User: A tryptophan sits beside a phenylalanine on one helix of my target, an HTH hxlR-type domain-containing protein from the Terrabacteria group. A 63-residue minibinder with two helices is modelled against that site.

Target: MKKLIVFTDEDCPIRYACHAIQGKWKLPVIYVLCENGTLRYNELKKALGVTNVMLSNTLKEMEEEGLVIRRQYNEIPPRVDYSLTEISMMLLPVIKEFSVWGEFLMEHERANSNSKSNNHQDDASTSANEETVITKESIS

Starting binder: DEEDELDELLEQMDEAMDEFNFFLELFDRAIEEGDEEGAEELLARLLESLARFIYYMLRYFRR

Folding the sequences together gives this model.
Amino acid sequence: MKKLIVFTDEDCPIRYACHAIQGKWKLPVIYVLCENGTLRYNELKKALGVTNVMLSNTLKEMEEEGLVIRRQYNEIPPRVDYSLTEISMMLLPVIKEFSVWGEFLMEHERANSNSKSNNHQDDASTSANEETVITKESIS
Amino acid sequence: DEEDELDELLEQMDEAMDEFNFFLELFDRAIEEGDEEGAEELLARLLESLARFIYYMLRYFRR
């Protein structure tokens, strides 16, 4: 891919994007709302399986960042709904493409480990120690 | 057991996000220091960590 991304301190959209989705529960909230549309607070909590504190903090942060829309209705009893902004809706195809790419990565690693005719590697024993590490290998 | 599988998926999501956070901090520093080559390498690590997070997230919620 050509120089699609600029890495300057004053102009790095990918850096901004990474910070916007940082956190265990932001992408899950986006995914669940994409799948279900507008949900009430308790419906969203149930779908995610998280505590009130974690969900409230995540939703407050996402609302401040323009990722979700919080709507309070003056009903009795009062109710609060959450939905995605258009910007957040754009993440659904991104999530799907990352999933596809992730499947290719797993297939590539499996093919590499099974390549006994090409290279006698026993990555399984080494992988047992570092399996989940996209290693922060020193740049040595 | 389905309950064990869900716990394993949540654990994998946590680990992937921890890796993402770690590389994001380094990525921020590389950009601030003008290390463009380092930033490119760290972006690759960020994207790999994110892909792993999303992989486990989708399995967790599609169950």
């Amino acid at each position: 891919m050509k120089k699609l991304i600029v890495f300057t301190d004053e102009d790095c959209p990918i850096r901004y994007a990474c910070h916007a989705i940082q956190g265990k529960w932001k992408l899950p909230v986006i995914y669940v709302l994409c799948e279900n549309g507008t949900l009430r607070y308790n419906e969203l909590k149930k779908a995610l399986g998280v505590t009130n504190v974690m969900l409230s903090n995540t939703l407050k942060e996402m609302e401040e960042e323009g990722l979700v829309i919080r709507r309070q209705y003056n009903e009795i009893p009062p109710r609060v709904d959450y939905s995605l902004t258009e910007i957040s809706m754009m993440l659904l195809p991104v999530i799907k493409e990352f999933s596809v790419w992730g499947e290719f990565l797993m297939e590539h690693e499996r093919a590499n480990s099974n390549s006994k005719s090409n290279n006698h590697q026993d990555d399984a024993s080494t992988s047992a120690n570092e399996e989940t590490v996209i290693t922060k290998e020193s740049i040595s | 057991d389905e309950e064990d599988e869900l716990d394993e998926l949540l654990e994998q999501m946590d680990e992937a996000m921890d890796e993402f956070n770690f590389f994001l901090e380094l990525f921020d520093r590389a950009i601030e220091e003008g290390d463009e080559e380092g930033a490119e390498e760290l972006l690759a690590r960020l994207l790999e960590s994110l892909a792993r997070f999303i992989y486990y997230m989708l399995r967790y919620f599609r169950r």

What kind of evidence is there for judging edits?

Advisor: Every structure and outcome here comes from prediction, with no binding measurements behind it. Each design is compared with the parent, meaning the best design so far.

User: What does L46F/E48L/F61M do? On the binder's second helix, L46 grazes target C18, E48 rests on the target tryptophan, W101, and F61 covers target P28, Y31, V32 and L48.

Advisor: The calculation disfavors it. The binder shifts, with F46 reaching target I14 and C18 and the new leucine adding target L105, while M61 lacks the contact with target P28. No single edit can be blamed.

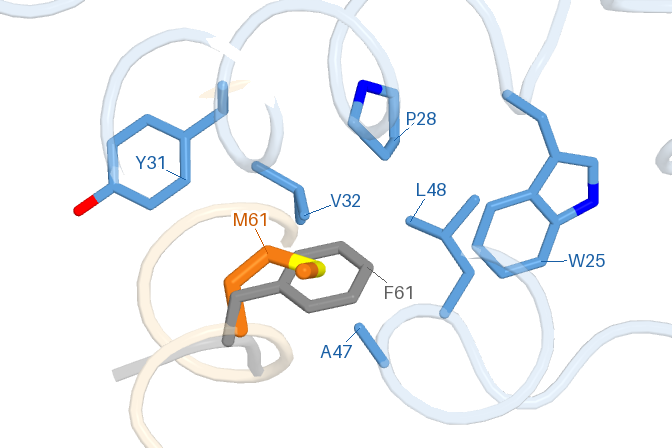
F61M near target P28, Y31 and V32, with the old side chain gray, the new one orange and target residues blue. Only one of the repeated predictions is pictured each time, with dashes for its possible hydrogen bonds; the description keeps to bonds found in a majority of the models.

User: How about I31S/L50F/R52K? Binder I31 touches target T8, D9, C12 and R15, L50 meets target I21 and F98, and R52 has no stable partner.

Advisor: This design is computed to be unfavorable. S31 hydrogen-bonds to the target's F7 backbone but packs only against R15. F50 adds target L27, yet binder L47 and A51 leave target W101, and binder E32 loses its salt bridge to target R15. Those losses may outweigh the gains.

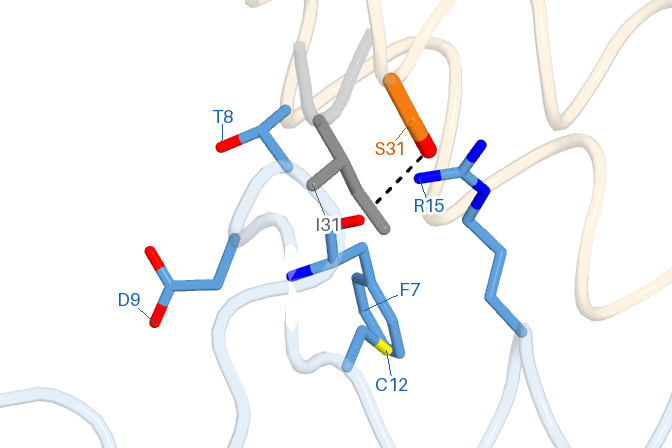
I31S with target F7, T8, D9, C12 and R15.

User: And E5I, at a first-helix position with no lasting target contact?

Advisor: It comes out neutral, so the parent stays. Isoleucine finds no partner either, which probably explains the indifference.

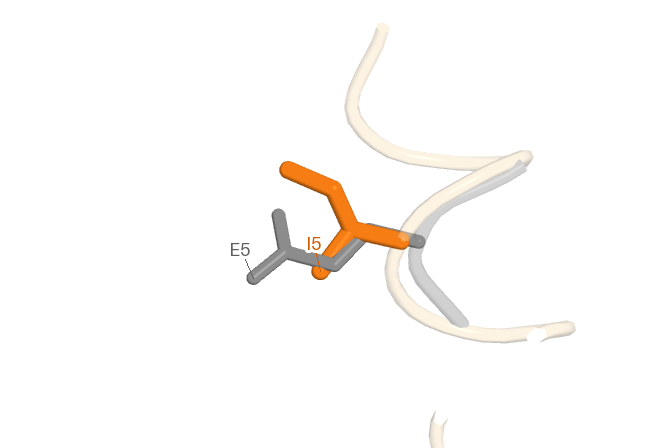
E5I, with no target residue near enough to draw.

User: Binder L47 lies against target F98 and W101. What happens with L47V?

Advisor: That edit is disfavored by the calculation. Valine keeps F98 but loses W101, and binder I31 comes away from target T8, D9 and C12. Leucine's extra length seems necessary to span both aromatic rings.

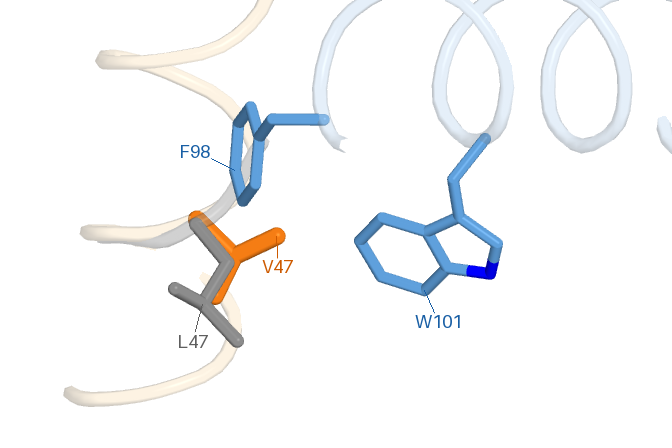
L47V beside target F98 and W101.

User: What about F20Y, where the first-helix phenylalanine sits against target C18 and Q22?

Advisor: F20Y is computed to be favorable, and this design becomes the parent. Tyrosine retains both contacts, adds target I21 and hydrogen-bonds to the C18 backbone. Elsewhere, binder Y60 gains a hydrogen bond to the target's L48 backbone. The added hydroxyl plausibly anchors the ring without sacrificing its packing.

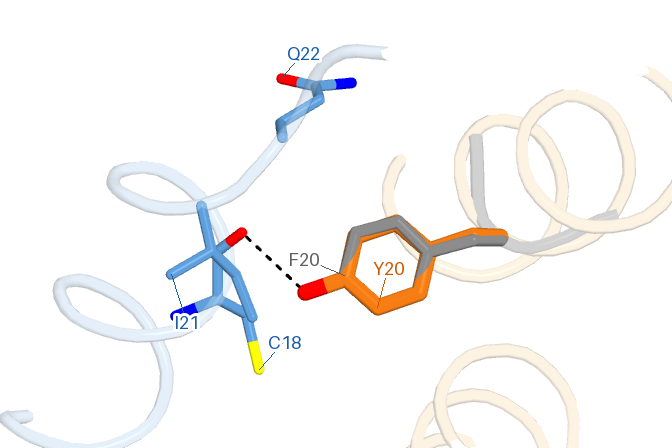
F20Y with target C18, I21 and Q22.

User: How does Y20I/L24S/L50V fare? It replaces that tyrosine, the leucine on target C18, H19 and Q22, and the leucine on target I21 and F98.

Advisor: The calculation strongly disfavors it. The binder moves, I20 has no stable contact, and S24 keeps only target Q22, now with a hydrogen bond. V50 retains its partners. Smaller side chains probably leave the surface around target C18 poorly covered, though the edits aren't separated.

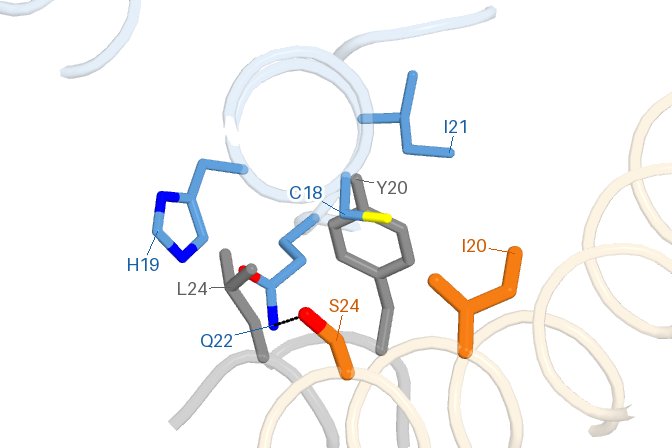
L24S and Y20I with target C18, H19, I21 and Q22.

User: In this parent, binder E36 only brushes target F7. What of E36Q?

Advisor: The computed result is about the same, and the edit isn't kept. Glutamine contacts target K3 and F7 and hydrogen-bonds to the F7 backbone, so added contacts alone don't guarantee a gain.

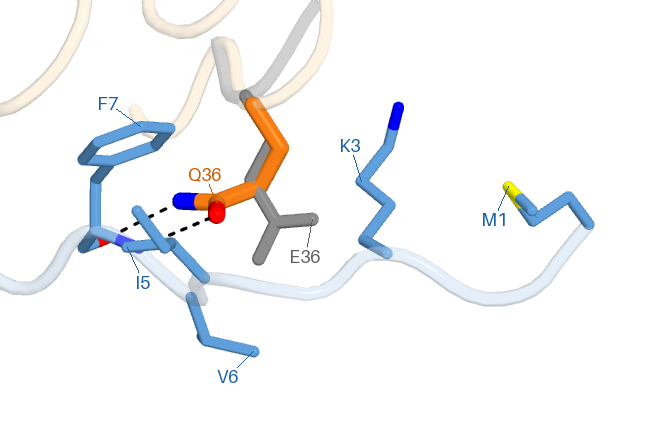
E36Q near target K3, I5, V6 and F7.

User: Consider L26R/E40A/L50I. Binder L26 has no regular partner, E40 lies on target F7, and L50 meets target I21 and F98.

Advisor: Together they are computed to be unfavorable. R26 stays unengaged, A40 nearly leaves F7, and I50 adds target L27. Binder Y60 also loses its backbone hydrogen bond. Branching near the backbone at position 50 might disturb the fit, but either other edit could be responsible.

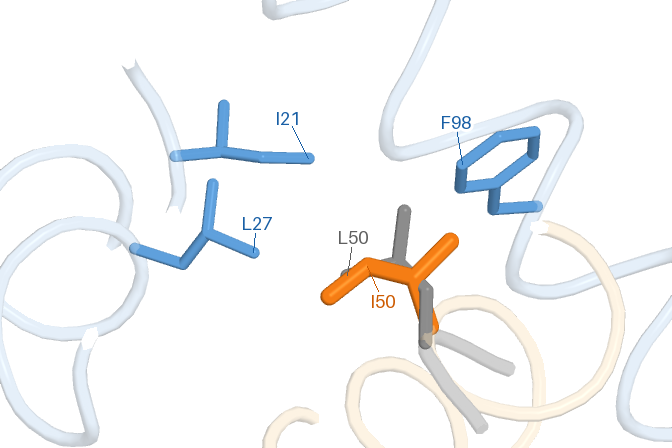
L50I among target I21, L27 and F98.

User: Does E5I behave differently on the parent carrying Y20, where E5 is still off the interface?

Advisor: Again the calculation is indifferent. Isoleucine makes no lasting contact, and the parent keeps its glutamate.

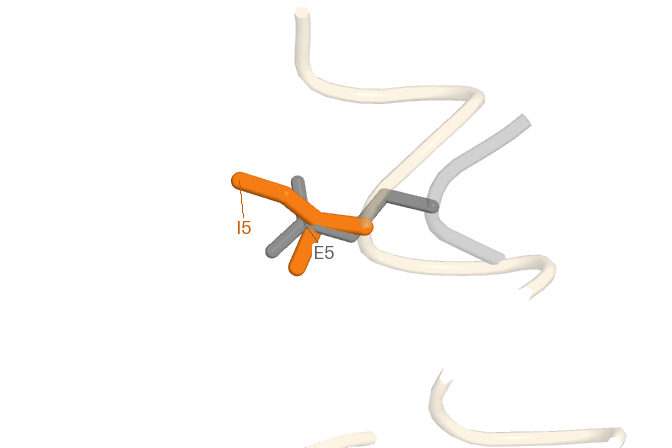
E5I, without any target residue in drawing range.

User: Binder E48 now just skims target W101. What does E48D do?

Advisor: It is computed to be highly unfavorable. Aspartate holds no steady contact, and neighboring binder L47 loses W101 too. Aspartate is shorter and suits helices less well than glutamate, so it may unsettle this turn, although the contacts only partly explain so large an effect.

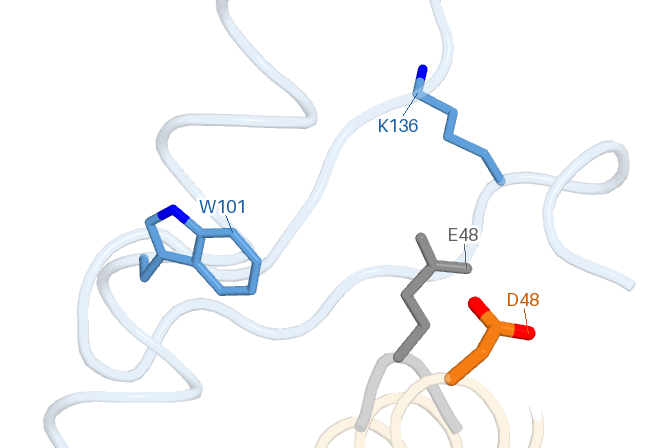
E48D with target W101 and K136.

User: What about L47E/F53W/I54F? Binder L47 spans target F98 and W101, F53 touches target K24, L27 and P28, and I54 meets target I95 and F98.

Advisor: This combination is heavily disfavored by the calculation. E47 hardly reaches the aromatic pair, W53 loses target K24, and F54 adds target L27. A charge at a hydrophobic patch is a likely cost, though the larger rings may contribute.

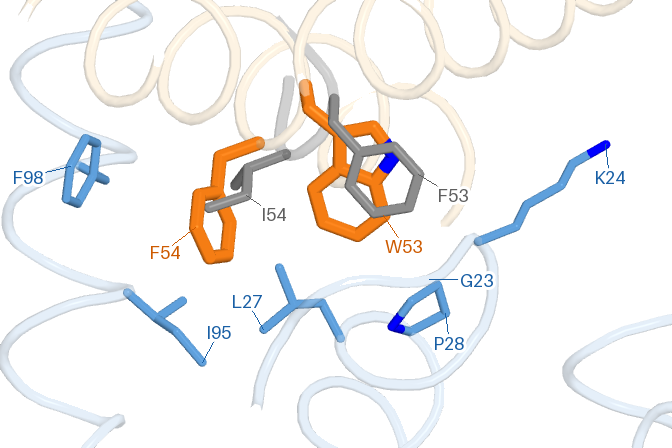
I54F and F53W with target K24, L27, P28, I95 and F98.

User: And R52I? That second-helix arginine has no consistent target contact.

Advisor: The calculation favors it, so I52 joins the parent. It makes only glancing contact with target M106, but the binder repositions: its F27 and I31 gain target I5, while its F27, E40 and L43 leave target F7. The benefit may come from that rearrangement, since the direct contact explains little.

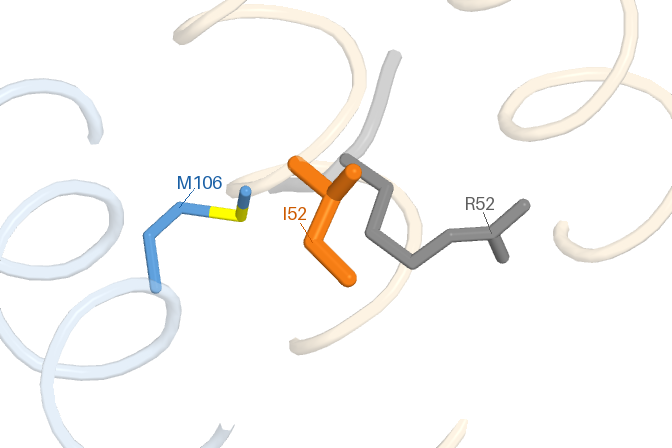
R52I beside target M106.

User: What follows from F53V, replacing the ring that lies on target K24, L27 and P28?

Advisor: The edit is computed to be very unfavorable. Valine manages only a light touch on L27, and binder Y20 and N21 lose target Q22. The large ring apparently fills space that also helps seat the other binder helix.

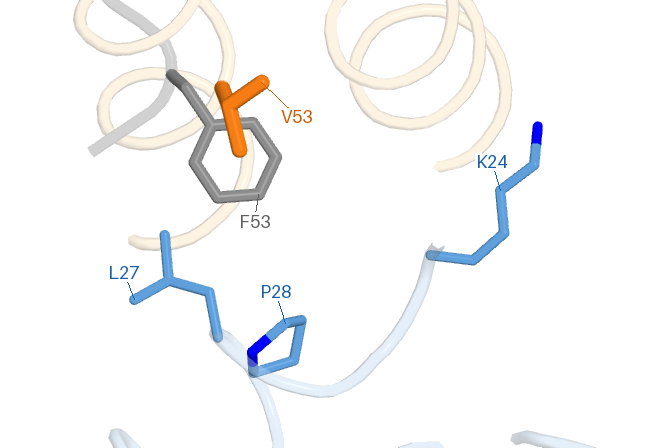
F53V with target K24, L27 and P28.

User: How about A16Y/E25D/F61L? Binder A16 and E25 lack stable partners, while F61 covers target P28, Y31, V32 and L48.

Advisor: This design is favored by the calculation, and all three edits carry forward. Y16 reaches target N129, D25 stays free, and L61 keeps target P28, Y31 and V32. Binder M13 and Y60 also settle against target W25. That packing may help, but this comparison can't assign credit to one edit.

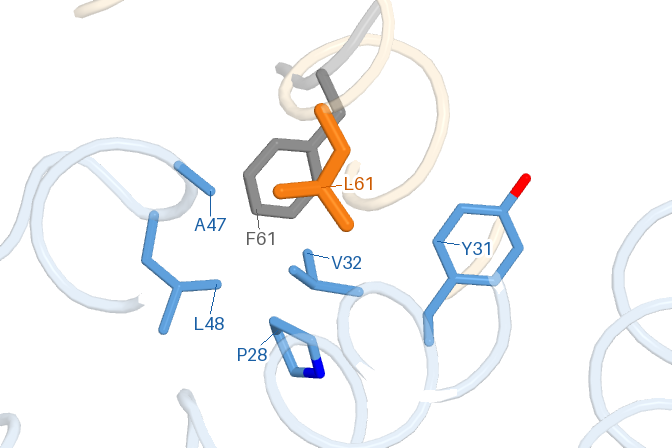
F61L near target P28, Y31, V32 and L48.

User: Binder Y56 rests against target M106. Does Y56F matter?

Advisor: It is computed to be neutral, leaving the parent in place. Phenylalanine keeps the M106 contact, suggesting that the hydroxyl contributes little here.

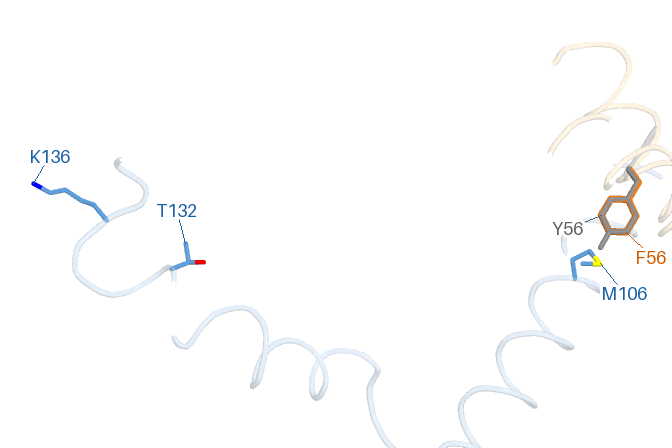
Y56F with target M106, T132 and K136.

User: Take Y16Q/G34I/Y60G. Binder Y16 touches target N129, and G34, in the loop, grazes target F7. Binder Y60 lies on target W25 and hydrogen-bonds to the target's L48 backbone.

Advisor: The calculation disfavors this by a wide margin. The binder can't be placed reliably, so its new contacts are unknown. Glycine at 60 removes an interface ring and may weaken the helix, while isoleucine at 34 could strain a turn that needs glycine's flexibility.

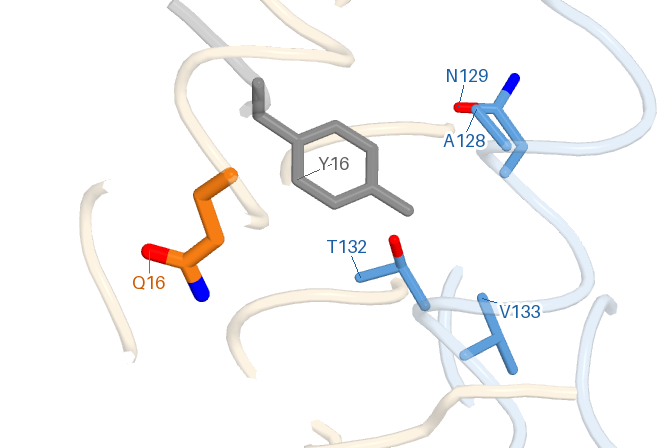
Y16Q overlaid on the parent's pose, near target A128, N129, T132 and V133.

User: Back at the tyrosine on target M106, what does Y56L give?

Advisor: No appreciable change is computed, and Y56 stays. Leucine scarcely reaches M106, so, taken with Y56F, close packing at this position looks dispensable.

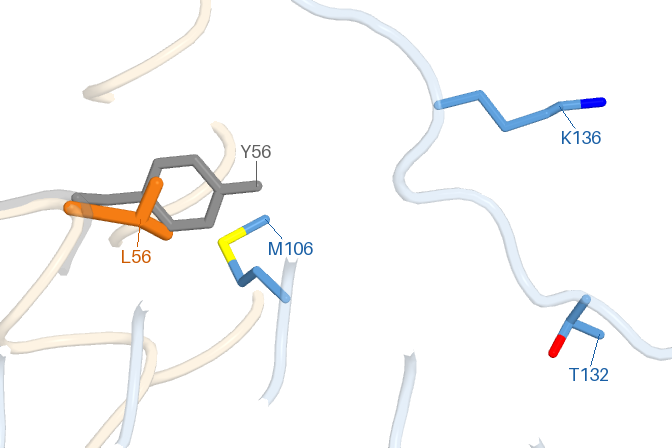
Y56L with target M106, T132 and K136.

User: What about L10K/M17L/F23Q on the first helix? Binder L10 contacts target W25, M17 lies over target G23, and F23 has no steady partner on the target.

Advisor: These are computed to be strongly unfavorable. K10 only brushes target W25 and G49, L17 touches target G23 and K24, and Q23 remains off the interface. Binder Y20 loses target Q22. Weaker packing on W25 could matter, as could losing any support F23 gives the binder's own fold.

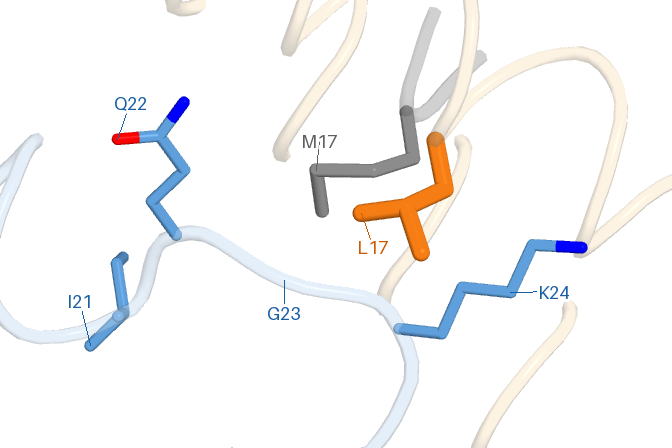
M17L beside target I21, Q22, G23 and K24.

User: And Y16Q alone, replacing the ring against target N129?

Advisor: The calculation rates it level with the parent, which is retained. Glutamine loses N129, so that contact seems unimportant. This suggests that the earlier gain didn't depend on tyrosine at 16, and that the trouble with Y16Q/G34I/Y60G lies in G34I, Y60G or both.

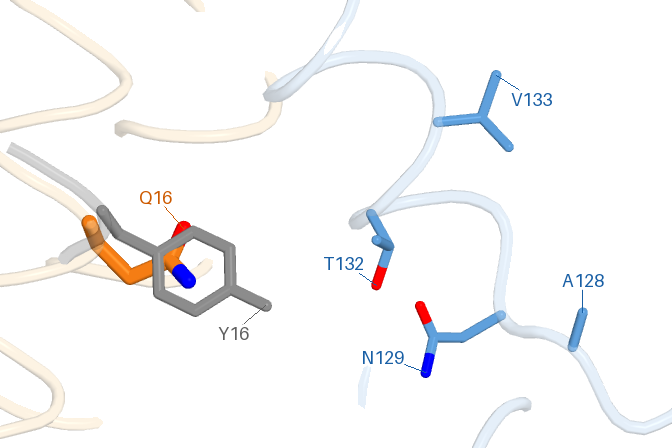
Y16Q with target A128, N129, T132 and V133.

User: Which design is best overall, and what does this target want?

Advisor: The best carries A16Y/F20Y/E25D/R52I/F61L. The calculation strongly favors it over the start, and its interface is predicted with confidence.

Final binder: DEEDELDELLEQMDEYMDEYNFFLDLFDRAIEEGDEEGAEELLARLLESLAIFIYYMLRYLRR

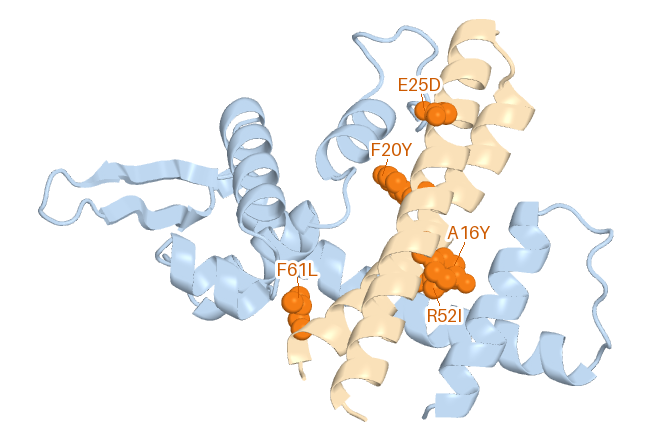
The final complex, with the target pale blue, the binder pale orange and side chains that differ from the start as orange spheres.

On the binder's second helix, the predictions favor hydrophobic side chains with enough reach: leucine at 47 across target F98 and W101, and phenylalanine at 53 against target K24 and L27. They prefer glutamate to aspartate at 48 and isoleucine to arginine at 52. On the first helix, they favor tyrosine at 20, which combines packing with a hydrogen bond to the target's C18 backbone.

Combined edits give less certain support for keeping binder L24 on target C18 and H19, binder L50 on target I21 and F98, binder L10 and Y60 around target W25, and glycine in the loop. Binder positions 5, 16, 36 and 56 tolerate the single edits tried. The predictions argue against shortening 47, 48 or 53 and, more tentatively, against putting charges in place of the leucines that meet the target's aromatic rings.